Interviewer: An exposed tryptophan sits on a strand of this target, a single-stranded DNA-binding protein from Lactobacillales, with a helical minibinder modelled against it.

The target is: MMNNTNLIGRPTKDPILKNVNGNTVTSFTLAVKRKNKDKDGNHQSDFIQIVIWGKTAENFCKWARKGTLVSIEGSIRTRYYDSDQKQRVYVTEVLADSFAILEKKKETPDPLNTPIYDPFNIPPIPPDDYTM

The starting binder is: SSEEEEKRLIRMVEEELKKAVKEKDEESFNGAYHIYTTYFEFMGMGKLLKKADKLFVKYFKELDKLLKAEEKKKKKKHHH

Computed backbone of the complex, before any changes:
């Protein structure tokens, strides 16, 4: 039986790599823009939960950030549970098999410091007068 | 021991759900749920999967209550 989906979109937050009992994993929401505009002239997005395991997750978290344009190839998974109110709640996600980065540039700011400014607007660098 | 490992895994689930509720971050809440339930299913840990579902229900009620309280404040303002 075929279960395959292909998505192009942008993560809504920086993906974070986690370790679950020795297995690397990341989960994030992918914003996928719809073709049609709403009545305010804005494109609506579909927000799709993505889960990536293992080496693929490690590689994804190295290269992708919030807003990075990516492709995701994987399968749709559903499950359900019954809530306290005896209503069945359905949960849907995409298990990614592979990804690709679709952007031309891969420059990101250093998260530990202020972003490195571009060379066109370089402020004066103070002297190194601190002792270690 | 296997029993200590199972307790640790469930504690990790609960702590991630609690953090997401505190931050009112439904996206992170769902992400944690998807990660742990997928792991438990792959590993054949049916008991932990059920426990994760119970924790999810418990903490989603807290999150939903917080979100509804904010909506009620907005609606109540126009009654005066």
């Amino acid at each position: 039986m075929m279960n395959n989906t292909n998505l192009i979109g942008r993560p809504t937050k920086d993906p974070i790599l986690k370790n679950v009992n020795g297995n690397t994993v990341t989960s994030f929401t992918l914003a996928v823009k719809r073709k049609n505009k709403d009545k305010d002239g804005n494109h609506q997005s579909d927000f799709i939960q993505i889960v990536i395991w293992g080496k693929t997750a490690e590689n994804f978290c190295k290269w992708a950030r919030k807003g990075t344009l990516v492709s995701i190839e994987g399968s749709i998974r559903t499950r359900y549970y019954d809530s306290d109110q005896k209503q069945r709640v359905y949960v849907t996600e995409v298990l990614a098999d592979s990804f690709a980065i679709l952007e031309k540039k891969k420059e990101t700011p250093d998260p530990l410091n202020t972003p490195i400014y571009d060379p066109f607007n370089i402020p004066p660098i103070p002297p190194d007068d601190y002792t270690m | 021991s296997s029993e200590e490992e199972e307790k640790r895994l469930i504690r990790m689930v609960e702590e991630e759900l609690k953090k997401a509720v505190k931050e009112k971050d439904e996206e992170s809440f769902n992400g944690a749920y998807h990660i742990y339930t997928t792991y438990f299913e792959f590993m054949g840990m049916g008991k932990l999967l059920k426990k994760a579902d119970k924790l999810f229900v418990k903490y989603f009620k807290e999150l939903d209550k917080l979100l509804k309280a904010e909506e009620k404040k907005k609606k109540k303002k126009h009654h005066h």

How far can we trust the picture?

Designer: The structures and binding verdicts are all computed, with no experiment behind them. The binder's second helix crosses the target's strands beside that tryptophan, W53. Its first helix reaches the target's K18 and N21, and its third covers R79 and Y81.

Interviewer: Each step builds on the best design so far. Following R8N/G31F, in the first and second helices, how does predicted binding compare?

Designer: It's worse, so both go. The binder's R8 hydrogen-bonds to the target's N21, and G31 grazes the target's S27 and Q49. The mutant has no reliable placement. Asparagine may be too short, or phenylalanine too bulky.

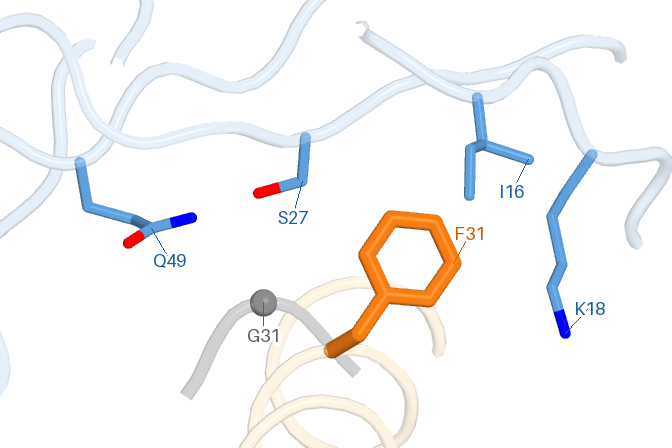
G31F near the target's I16, K18, S27 and Q49, with the old side chain gray, the new one orange and target residues blue. Throughout, dashed lines are the polar contacts of just the one model drawn; a bond that most other predictions lack is treated as absent in the text.

Interviewer: Tighter or looser in the model after I35Y/F42V, both in the second helix?

Designer: Looser, and we discard it. I35 rests on the target's V25 and S27, while F42 skims its W53, R77 and L95. The new pose is uncertain, but tyrosine could crowd a spot that fits isoleucine.

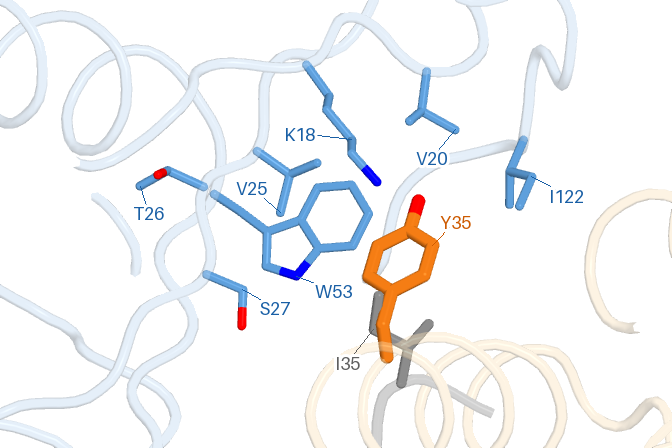
I35Y with the target's V25, S27 and W53.

Interviewer: Would you keep M12K/F42L, in the first and second helices, or drop it?

Designer: Predicted binding hardly shifts, so the starting design stays. M12 only brushes the target's N19, and lysine finds no lasting partner. L42 retains just a faint touch on the target's R77. Both positions look peripheral.

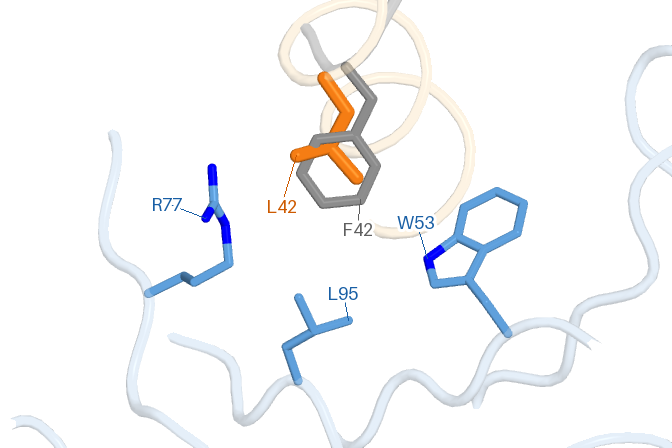
F42L beside the target's W53, R77 and L95.

Interviewer: How does S28D/K74N, in the second and third helices, compare?

Designer: It's predicted to bind better, and both mutations carry forward. S28 hardly reaches the target's K13, whereas D28 forms a salt bridge with it. Position 74 has no regular contact either way, and the binder's Y33 slips off the target's Y81. The added charge pairing is the likely explanation, though it isn't tested alone.

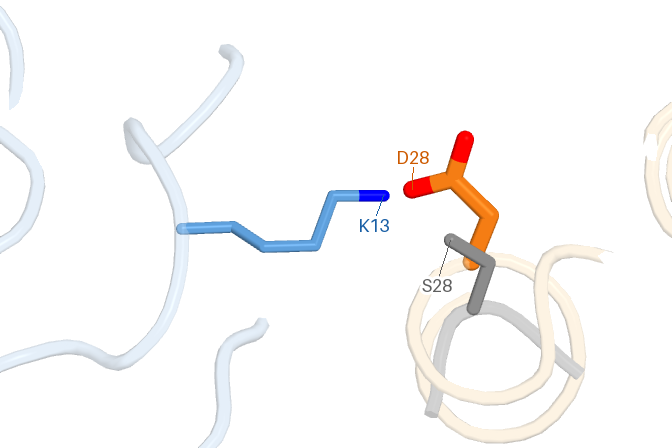
S28D beside the target's K13.

Interviewer: Tighter or looser after E27K/I35L, both in the second helix?

Designer: Much looser, by prediction, so we drop it. E27 hydrogen-bonds to the target's T12 and lies against K13, while I35 sits on the target's V25, S27 and W53. The mutant can't be placed with confidence. Lysine beside lysine may repel, and leucine's different branching may fit poorly.

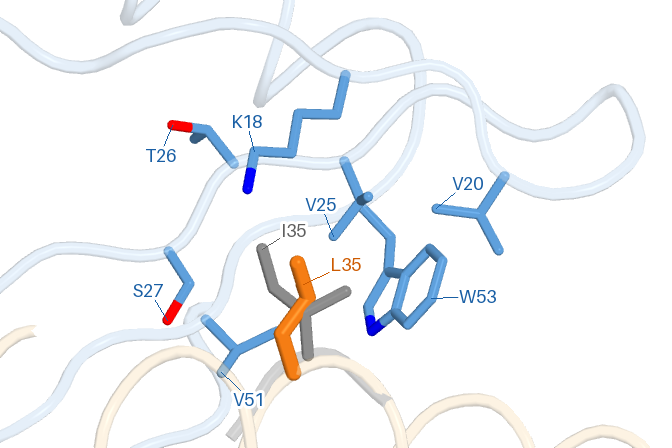
I35L among the target's V25, S27 and W53.

Interviewer: Keep or drop G31N/L49F, in the second and third helices?

Designer: Drop it; computed binding suffers badly. G31 lies close to the target's S27 and Q49, and the binder's L49 leans on the target's R79. Both replacements add bulk, which could push the helices away, but there's no dependable pose to check.

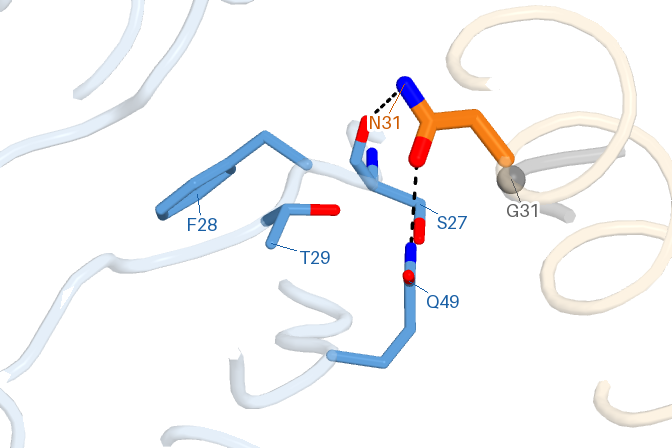
G31N near the target's S27, T29 and Q49.

Interviewer: Following L9Y/T37R, in the first and second helices, how does the binder compare?

Designer: Far worse in the prediction, so neither stays. L9 touches the target's N21, and T37 its R79. The mutant's position is unresolved. Arginine facing arginine is a plausible problem, though the larger tyrosine may contribute.

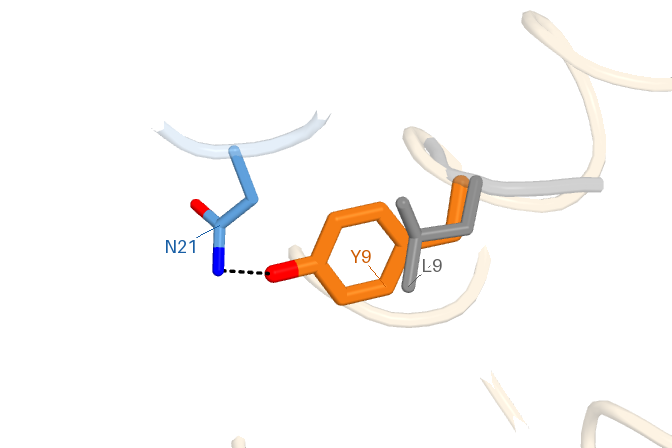
L9Y beside the target's N21.

Interviewer: Tighter or looser with D25N/D28E, in the loop and the second helix just after it?

Designer: Predicted looser, so the aspartates remain. Each forms a salt bridge with the target's K13. Neutral N25 offers only a hydrogen bond, and the longer E28 switches to the target's K18. That leaves K13 without those charge partners, which probably explains the loss.

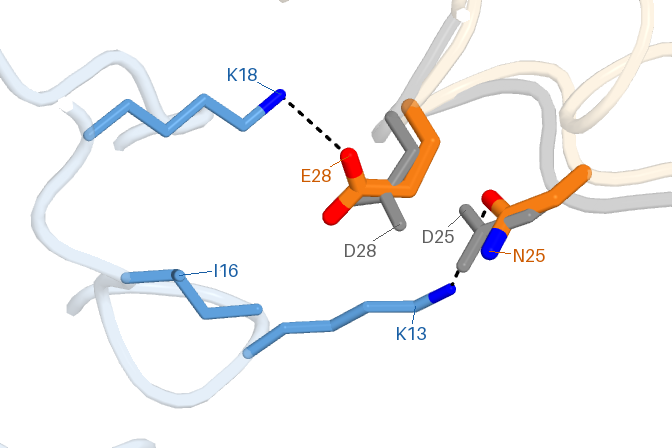
D25N and D28E with the target's K13, I16 and K18.

Interviewer: Would you keep Y33E, in the second helix?

Designer: Drop it; modelled binding weakens. Y33 covers the target's V91, and with glutamate no trustworthy pose emerges. Even with the target's R79 nearby, an acid seems a poor substitute for a ring against a hydrophobic surface.

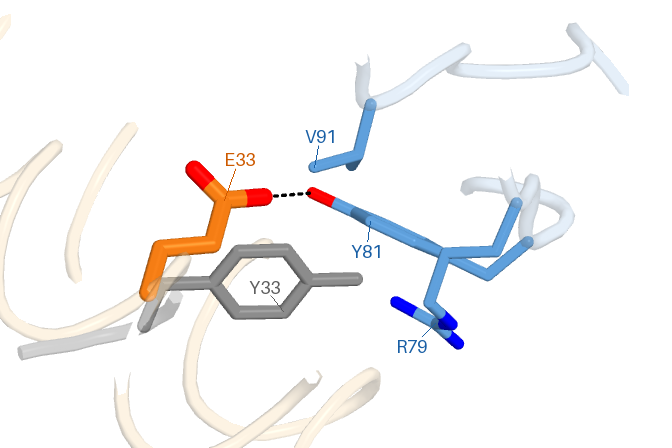
Y33E near the target's R79, Y81 and V91.

Interviewer: How does H34F/T38S, in the same helix, compare?

Designer: It's expected to bind worse, and we leave it. The binder's H34 and T38 both hydrogen-bond to the target's E93. F34 lies against the target's Q49, V91 and E93, and S38 still meets W53, but those bonds vanish. The binder's Y33 also leaves V91. Covering a carboxylate while removing its donors is probably costly.

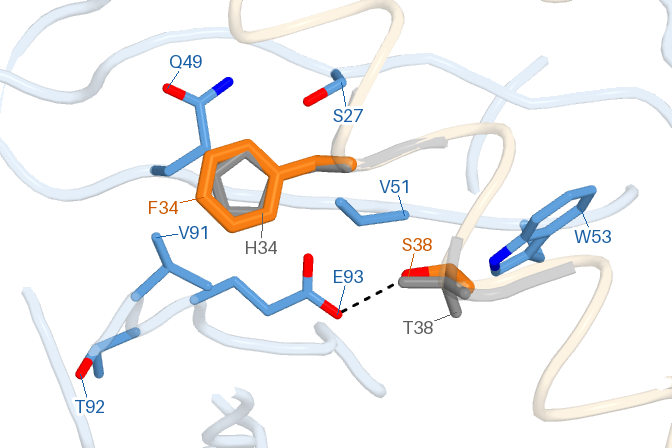
H34F and T38S with the target's Q49, W53, V91 and E93.

Interviewer: Tighter or looser after T38S/F56R, in the second and third helices?

Designer: Much tighter, the model says, and both carry forward. Position 38 trades its hydrogen bond to the target's E93 for one to W53, still lying against that ring. F56 rests on the target's Y81, whereas R56 hydrogen-bonds to it. The binder's I35 gains the target's T26, L9 loses its packing on N21, and H34 stops pressing on E93 but keeps that hydrogen bond. The new bonds may drive the gain, but neither mutation is isolated.

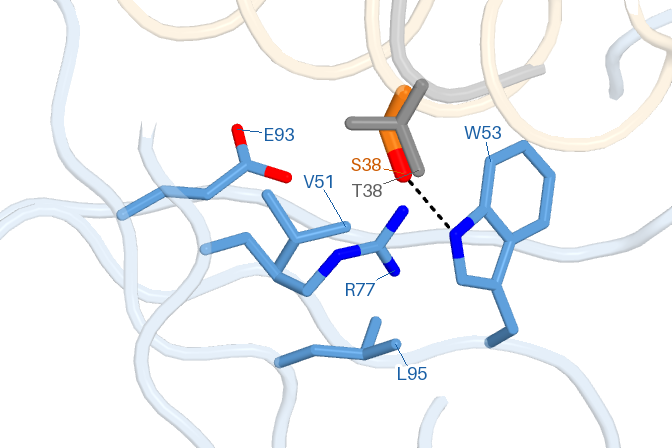
T38S with the target's V51, W53, R77, E93 and L95.

Interviewer: Keep or drop G31A, in the second helix?

Designer: Keep it; predicted binding improves. Glycine scarcely meets the target's S27 and Q49, while alanine's methyl settles onto S27. Alanine also favors a helix. The gap seems to suit a methyl, and may have been too small for the earlier phenylalanine and asparagine, although both came with other mutations.

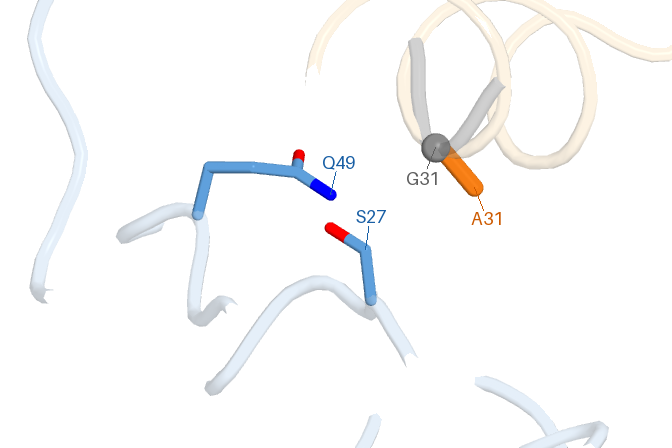
G31A beside the target's S27 and Q49.

Interviewer: Following T37D/D53S, in the second and third helices, how does it compare?

Designer: Predicted binding is far worse, so both are rejected. T37 lies against the target's R79. The binder's D53 forms a salt bridge with that arginine and rests on Y81. The mutant has no convincing pose, so moving the acid to position 37 apparently doesn't replace that arrangement.

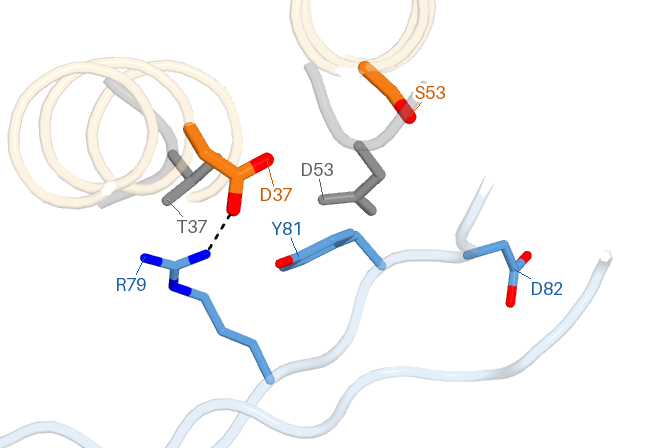
T37D and D53S near the target's R79, Y81 and D82.

Interviewer: Tighter or looser with G46P, in the third helix?

Designer: Neither, really, in the model, so glycine stays. Neither residue holds a contact with the target. Proline can disrupt a helix, but seems tolerated here.

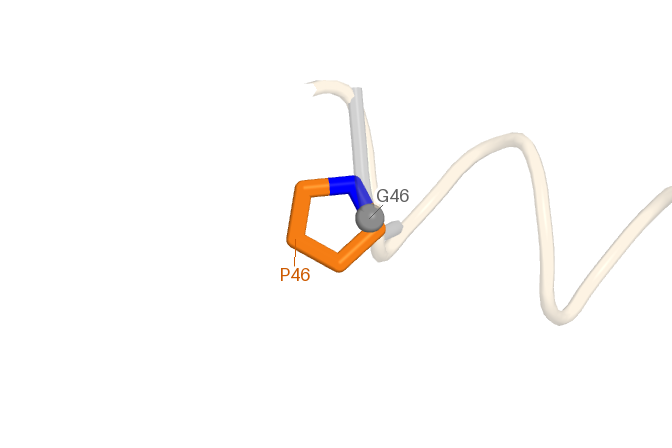
G46P, with no target residue close enough to draw.

Interviewer: Keep or drop K19E, in the first helix?

Designer: Either way; computed binding is about the same, and lysine remains. Neither side chain consistently reaches the target, which presumably makes the charge reversal unimportant.

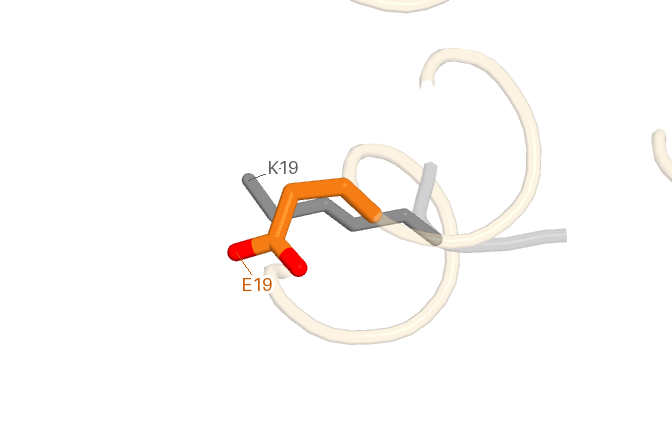
K19E, with no target residue near enough to show.

Interviewer: How does Y39V/D53E, in the second and third helices, compare?

Designer: It's predicted to bind far worse, and isn't kept. Y39 spans the target's V20, N21 and W53, hydrogen-bonding to N21. Valine keeps only V20 and W53. The binder's E53 still meets the target's Y81 but loses the R79 salt bridge. The binder's E5 and R8 also lose their bonds to N21, and Y33 its bond to R79. New contacts from I35, T37 and S38 to the target's K18, R79 and E93, respectively, don't appear to compensate.

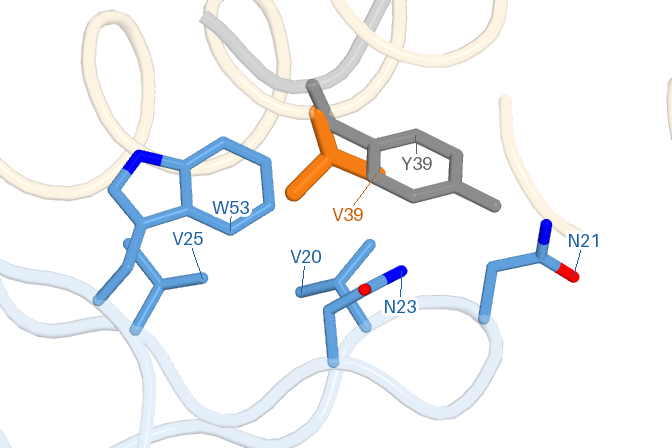
Y39V with the target's V20, N21 and W53.

Interviewer: Tighter or looser after L9F/Y39A, in the first and second helices?

Designer: Much looser, as modelled, so both go. A39 retains the target's V20 and W53 but loses N21, and the binder's E5 and R8 again lose their bonds to it. F9 now presses on N21, which L9 only grazed, as does the binder's M43, while I35 gains the target's K18. Both Y39 replacements suggest that tyrosine organizes the hydrogen bonding around N21, though neither comes alone.

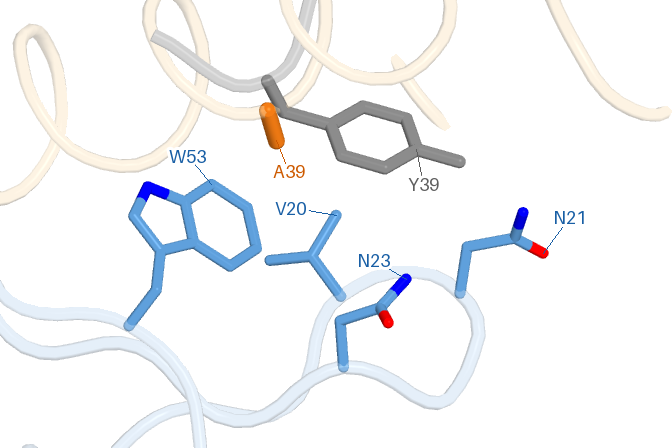
Y39A with the target's V20, N21, N23 and W53.

Interviewer: Would you keep D53V, in the third helix?

Designer: Drop it; predicted binding falls sharply. Valine cannot reproduce aspartate's salt bridge to the target's R79, and the pose becomes unreliable. This mutation stands alone, so the position itself matters. Together with the serine and glutamate variants, it suggests that both charge and length count.

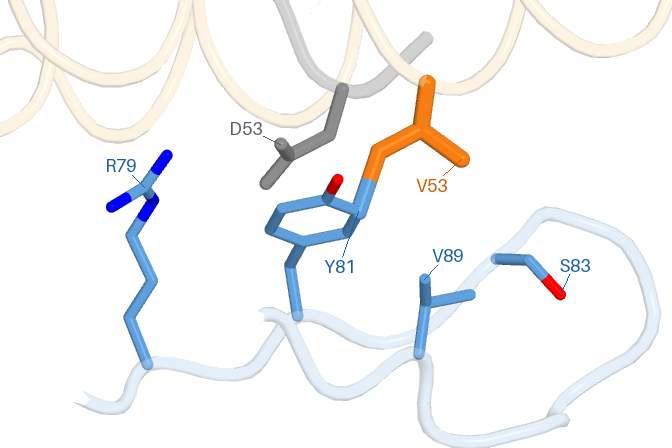
D53V near the target's R79, Y81, S83 and V89.

Interviewer: Which design comes out best overall?

Designer: The one carrying S28D/G31A/T38S/F56R/K74N. It's predicted to bind far better than the start, with a confidently modelled interface.

Its sequence is: SSEEEEKRLIRMVEEELKKAVKEKDEEDFNAAYHIYTSYFEFMGMGKLLKKADKLRVKYFKELDKLLKAEEKKNKKKHHH

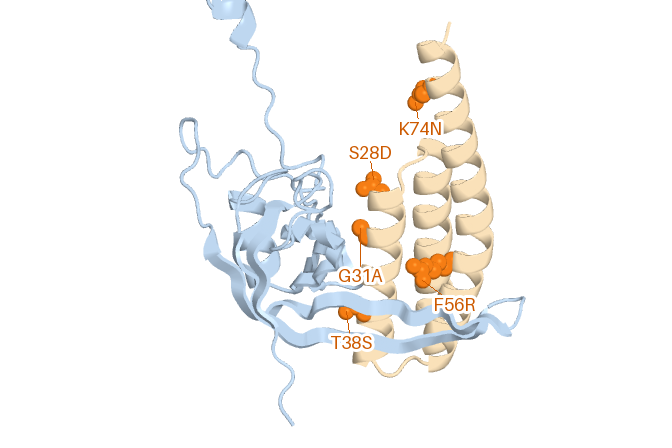
The final complex, with the target pale blue, the binder pale orange and side chains that differ from the start as orange spheres.

Interviewer: So what does this target want from a binder?

Designer: The predictions favor acids facing its basic residues: the binder's D25, E27 and D28 around K13, and especially D53 against R79. Untested salt bridges also join the binder's E16, E41 and K61 to the target's K18, R77 and D84.

Along the second helix, they favor a small alanine at 31 and isoleucine at 35 over the target's S27, Y33 over its V91, and a donor at 34 for its E93. Y39 links the target's V20, N21 and W53, with the binder's E5 and R8 also bonding to N21. The binder's S38 and R56, favored as a pair, offer hydrogen bonds to the target's W53 and Y81.

They argue against replacing the binder's D53 or Y33's ring. Less certainly, since those mutations came in pairs, they discourage bulk at 31, reshaping 35, shrinking 39, and positive charge at 27 or 37.